The target was flavin reductase from Actinomycetes.

Target sequence: MSAGERDLAGVRADTFRSALRRHASGVVIVTGGAPDAPVGFTATSFTSVSLEPPLVSFCVRTGSASWAGLRRHRHFGINILAAGQEDLAHRFAQRGAARFATPTEWHRGDLGLPFLAGDIARLTCRRRQVRRLGDHLHVVGLVVGTELGGDDSPLVRHMGRFHGLAAQPHSAAGVD

Starting nanobody (VHH), numbered sequentially along the chain: EVQLVESGGGLVQAGGSLRLSCVASGIILGLGLNAWYRQPPGNERDWVATILEDELFYADSVKGRFTVSRDNAKNTLYLQMNSLEPEDTATYYCWDNRNKIWGQGTLVTVSS

All structures and binding outcomes here were estimated by computation, and none was measured.

The first variant carried L52N in CDR2, where the binder's Leu52 lay against the target's His75, Leu111 and Val144. Taken on its own, the swap was predicted to disfavor binding strongly. The variant could not be placed reliably on the target. A shorter, polar amide was probably a poor substitute for leucine on this largely hydrophobic patch.

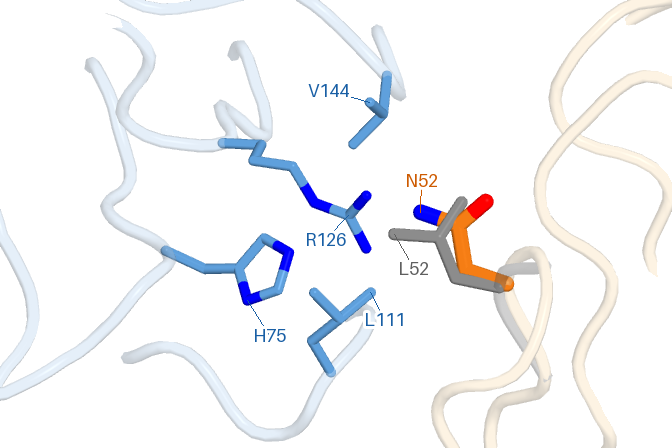
L52N overlaid on the parent's pose, with the old side chain gray, the new one orange, and target residues His75, Leu111, Arg126 and Val144 blue. Each close-up shows one of several predicted models, with close polar atoms joined by dashes; a bond that most other predictions lack is treated as absent in the text.

E53R changed the neighboring CDR2 residue, Glu53, which formed a salt bridge with the target's Arg126. Computed binding was far worse than the parent's. No dependable binding geometry emerged, but reversing the charge would be expected to replace an ion pair with two cations that repel each other.

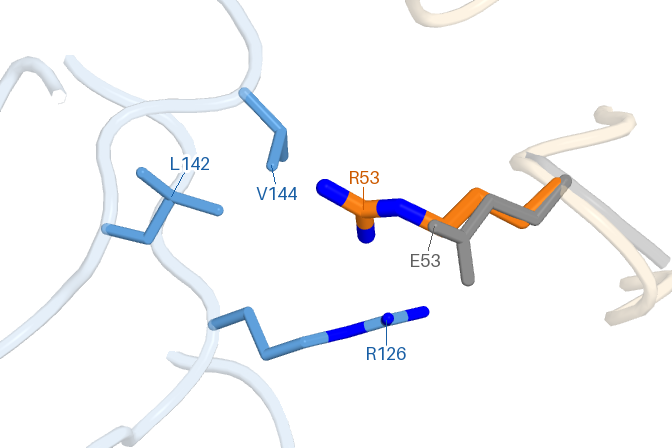
E53R overlaid on the parent's pose, near target residues Arg126, Leu142 and Val144.

L31D replaced a CDR1 leucine that had no consistent contact with the target. This variant was predicted to outperform the parent by a wide margin, and it became the new parent. Asp31 had no consistent partner either, so the contacts did not explain the gain. An effect on the loop's conformation or the binder's overall charge was possible.

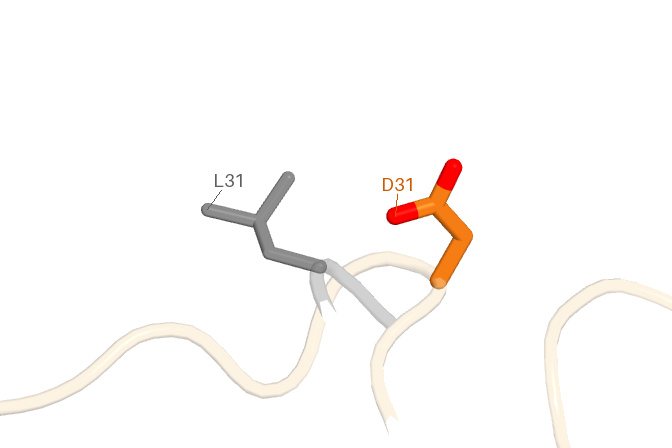
L31D, with no target residue close enough to be drawn.

On that background, F57M altered CDR2's Phe57, whose ring rested on the target's His75 and Leu111. The mutant's modelled binding was sharply diminished. Met57 kept Leu111 but lost His75, while the binder's Glu55 gained packing against the target's Arg74. A flexible thioether presumably covered this surface less well than a flat, rigid ring.

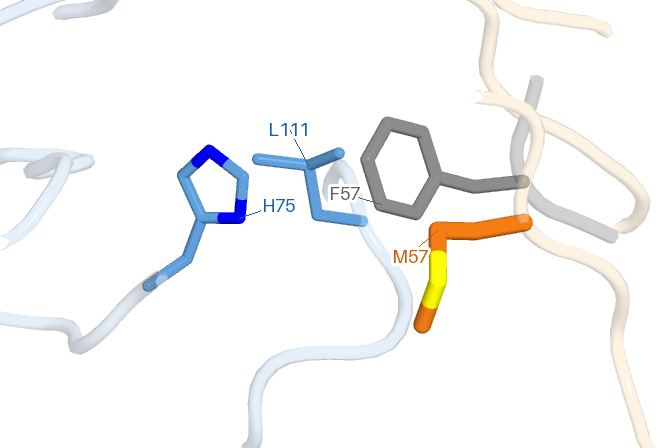
F57M beside target residues His75 and Leu111.

L33I exchanged one isomer for another in CDR1, where Leu33 touched the target's Asp110, Leu111 and Val144. By itself, the swap was predicted to favor binding, and it was carried forward. Ile33 retained those neighbors and also reached the target's Thr124. Moving the branch closer to the backbone seemed to fit the same hydrophobic volume more snugly against the target's strands.

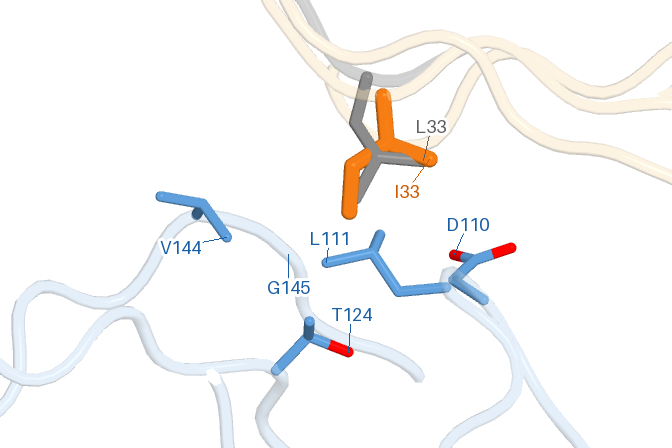
L33I among target residues Asp110, Leu111, Thr124, Val144 and Gly145.

L52V shortened the binder's Leu52, which in this parent only grazed the target's His75, Leu111, Arg126 and Val144. Predicted binding fell far below the parent's. Val52 settled against Leu111 alone. Since valine kept the hydrophobic character that asparagine had removed, leucine's reach or shape probably mattered too, light as its contacts looked.

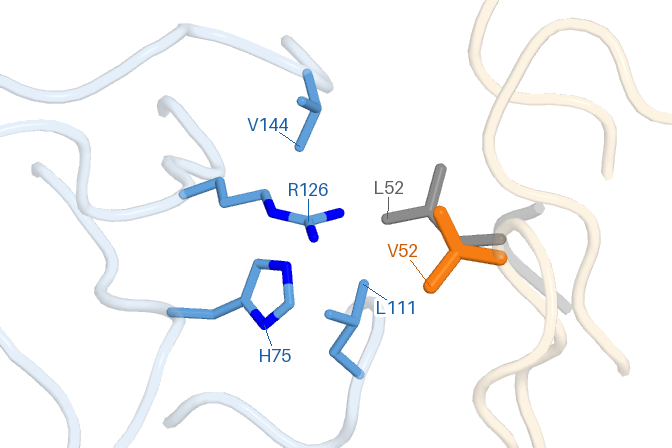
L52V with target residues His75, Leu111, Arg126 and Val144.

F57L put an aliphatic side chain in place of the binder's Phe57, which now leaned only on the target's Leu111. The variant was predicted to underperform the parent substantially. Leu57 still met Leu111, so no lost partner accounted for the drop. Together with the methionine result, this suggested that the broad face of the ring supplied something that hydrophobicity alone did not.

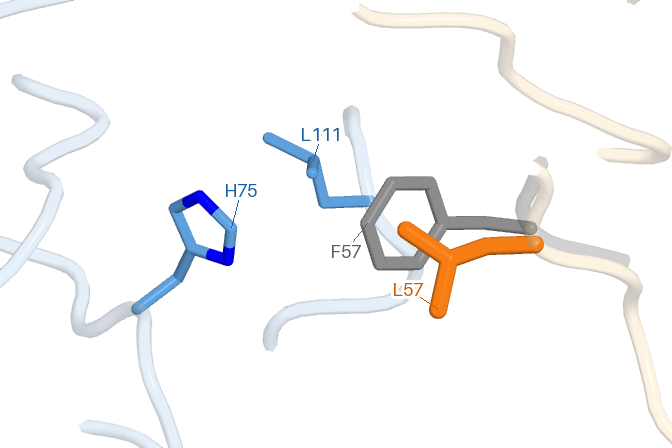
F57L next to target residues His75 and Leu111.

K100R lay in CDR3, where Lys100 rested against the target's Thr146 and hydrogen-bonded to both its backbone and its side chain. Modelled binding was enhanced, and the swap joined L31D and L33I in the parent. Arg100 kept the side-chain hydrogen bond, gave up the other Thr146 contacts and lay against the target's Leu148. The longer side chain, with its planar guanidinium group, probably allowed it to hold a polar partner while packing farther along the strand.

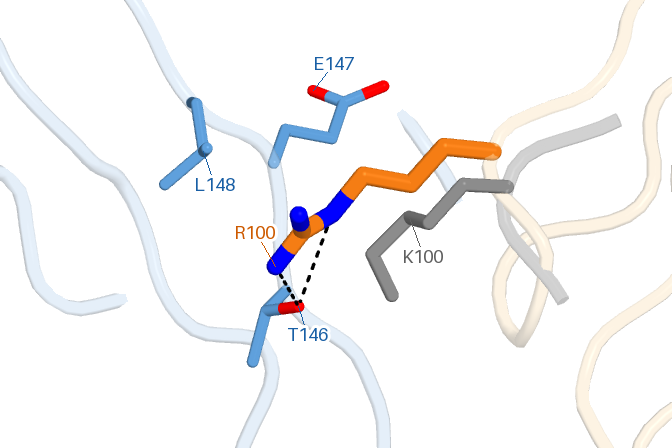
K100R alongside target residues Thr146, Glu147 and Leu148.

I33R introduced a charge at the binder's Ile33, which sat among the target's Asp110, Leu111, Thr124 and Val144. In isolation, this swap was predicted to weaken binding severely. The calculation yielded no trustworthy arrangement of the complex. Although Asp110 offered an opposite charge nearby, a site that accommodated leucine and isoleucine was probably too tight and too nonpolar for arginine.

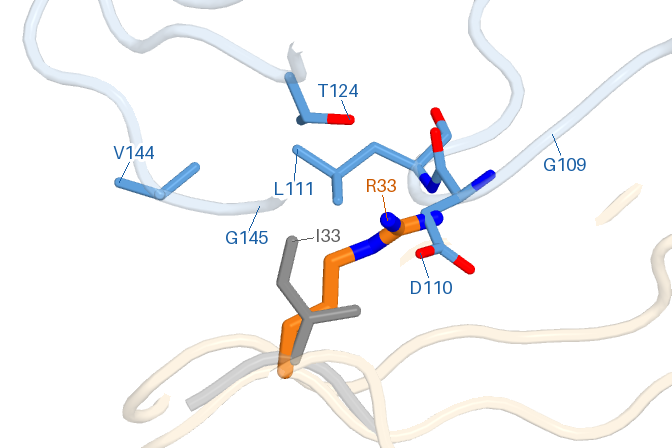
I33R overlaid on the parent's pose, among target residues Gly109, Asp110, Leu111, Thr124, Val144 and Gly145.

R100L replaced the CDR3 arginine that hydrogen-bonded to the target's Thr146 and touched its Leu148. Computed binding came out worse than the parent's. Leu100 merely brushed Thr146 and did not take up the Leu148 contact. Both lysine and arginine had offered a long side chain ending in a charged hydrogen-bond donor, and losing that feature was the likely cost.

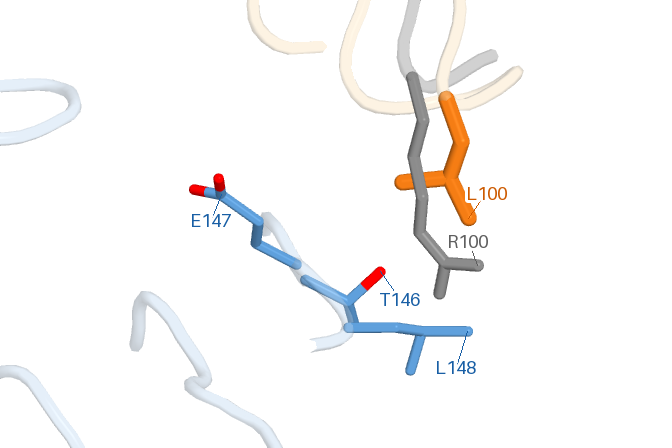
R100L near target residues Thr146, Glu147 and Leu148.

N97L changed another CDR3 residue, Asn97, which hydrogen-bonded to the target's Asp110 and the backbone of its Thr146 while lying over Gly145. The variant was predicted to fall well short of the parent. Its position on the target remained uncertain. Leucine is close to asparagine in size but has no side-chain donor or acceptor, so the swap presumably removed a polar link between two target strands.

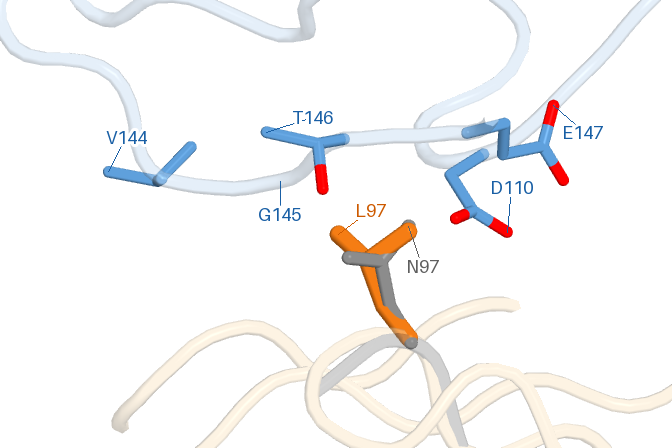
N97L overlaid on the parent's pose, with target residues Asp110, Val144, Gly145, Thr146 and Glu147.

L52I tried the other isomer at the binder's Leu52, which by now packed against just Val144 of the target. Predicted binding was greatly reduced. No convincing complex was obtained, leaving no new contacts to inspect. Isoleucine, like valine, branches at the beta carbon, which may have suited this position poorly. The same exchange had been favorable at position 33, so the local shape appeared to matter more than chemical similarity.

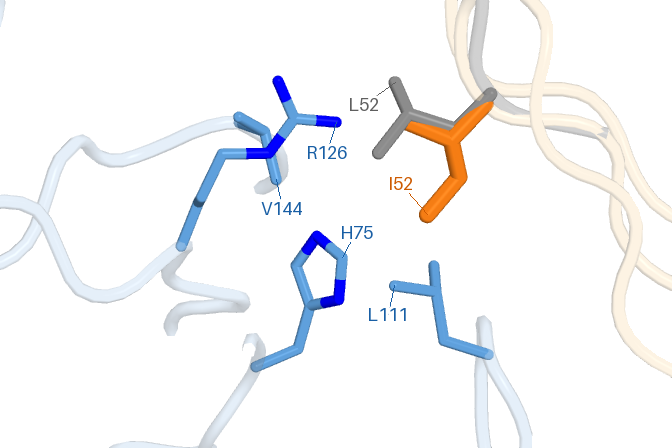
L52I overlaid on the parent's pose, near target residues His75, Leu111, Arg126 and Val144.

E53R was then made in the L31D/L33I/K100R parent, whose Glu53 still paired with the target's Arg126. The swap was again predicted to disfavor binding strongly. As before, the variant found no well-defined position on the target. The gains elsewhere apparently could not offset the loss of the salt bridge and the likely repulsion between the arginines.

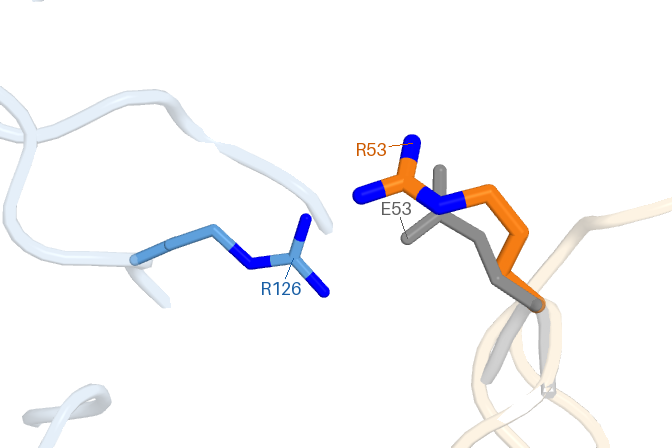
E53R overlaid on the parent's pose, beside target residue Arg126.

W95R replaced CDR3's Trp95, which hydrogen-bonded to the target's Asp110 and lay against its Glu147. Modelled binding was poorer than the parent's. Arg95 formed a salt bridge with Glu147 but lost the bond to Asp110. Elsewhere, the binder's Trp47 and Leu52 gained contact with the target's Asp110 and Leu111, respectively. The new ion pair probably did not repay the loss of the indole's packing surface and hydrogen bond.

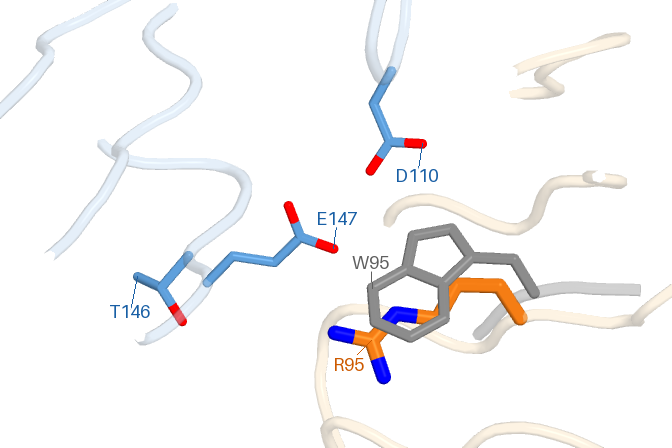
W95R with target residues Asp110, Thr146 and Glu147.

T50R altered Thr50 in CDR2, which both touched the target's Leu111 and hydrogen-bonded to its backbone. This variant was predicted to trail the parent by a large margin. It could not be positioned with any certainty. Threonine's short reach implied a close approach to the Leu111 loop, which probably left little room for arginine.

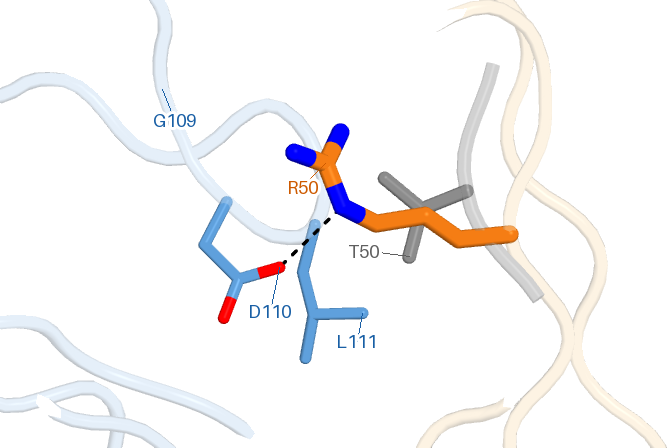
T50R near target residues Gly109, Asp110 and Leu111.

F57L came up again, now with Arg100 in the parent and the binder's Phe57 still resting on the target's Leu111. Computed binding was diminished, though less steeply than in the earlier background. Leu57 maintained contact with Leu111, and the binder's Leu52 gained it as well. The contacts alone thus gave no reason for the loss, and the missing aromatic ring remained the likeliest one.

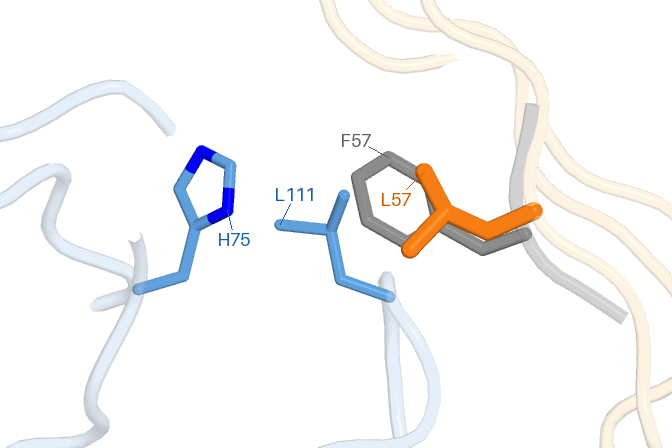
F57L beside target residues His75 and Leu111.

T50S removed a methyl group from the binder's Thr50, the residue that lay against the target's Leu111 and bonded to its backbone. Taken alone, the swap appeared binding-neutral in the prediction, and the parent kept threonine. Ser50 preserved both interactions, while the binder's Leu52 picked up the target's His75 and Leu111. Set against the arginine result, this suggested that small size and a hydroxyl were the useful features and that the methyl was dispensable.

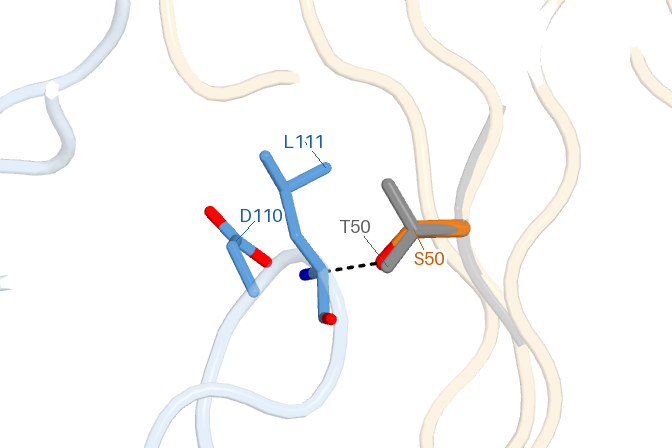
T50S with target residues Asp110 and Leu111.

F57Y added a hydroxyl to the binder's Phe57, whose ring contacted the target's Leu111. Predicted binding was about equal to the parent's, and the swap was not carried forward. Tyr57 sat against Leu111 with no new partner. Its tolerance, where methionine and leucine had lost ground, supported a preference for an aromatic ring.

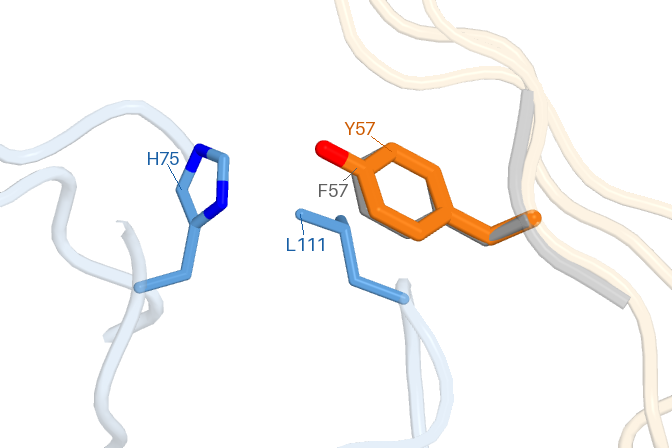
F57Y next to target residues His75 and Leu111.

The best design overall was L31D/L33I/K100R, which had a confidently modelled interface and was predicted to bind far better than the starting nanobody.

Final sequence: EVQLVESGGGLVQAGGSLRLSCVASGIILGDGINAWYRQPPGNERDWVATILEDELFYADSVKGRFTVSRDNAKNTLYLQMNSLEPEDTATYYCWDNRNRIWGQGTLVTVSS

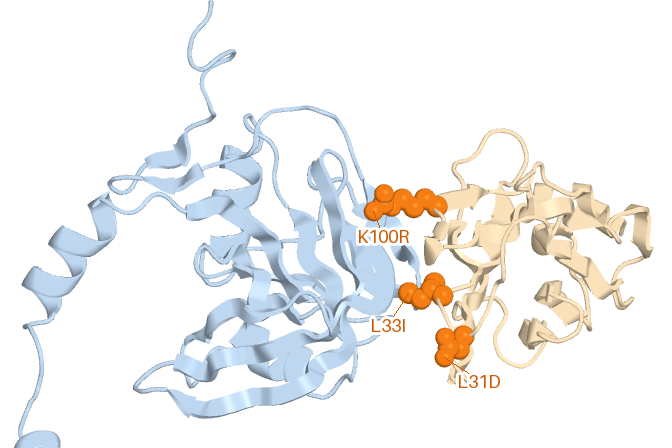
The whole final complex, with the target pale blue, the binder pale orange and the side chains of L31D/L33I/K100R as orange spheres.

Taken together, the predictions favored a binder that surrounded the target's Asp110 with hydrogen-bond donors and its Leu111 with well-fitted nonpolar surfaces. The binder's Tyr37, Trp95 and Asn97 supplied the donors, while Ile33, Trp47, Thr50 and Phe57 enclosed Leu111. Nearby, the binder's Glu53 paired with the target's Arg126, and Glu55 with both Arg74 and Arg126. Glu55 and the framework residues Tyr37 and Trp47 were never varied, so their importance was inferred from contacts alone.

On the binder, the preferred side chains were isoleucine at 33, a small hydroxyl-bearing residue at 50, leucine specifically at 52, glutamate at 53, an aromatic ring at 57, tryptophan at 95, asparagine at 97 and a long donor, best of all arginine, at 100. Aspartate at 31 gave the one large predicted gain, despite having no steady partner. The changes to avoid were arginine at 33, 50, 53 or 95, leucine in place of the hydrogen-bonding residues at 97 and 100, loss of the ring at 57, and even conservative reshaping of Leu52.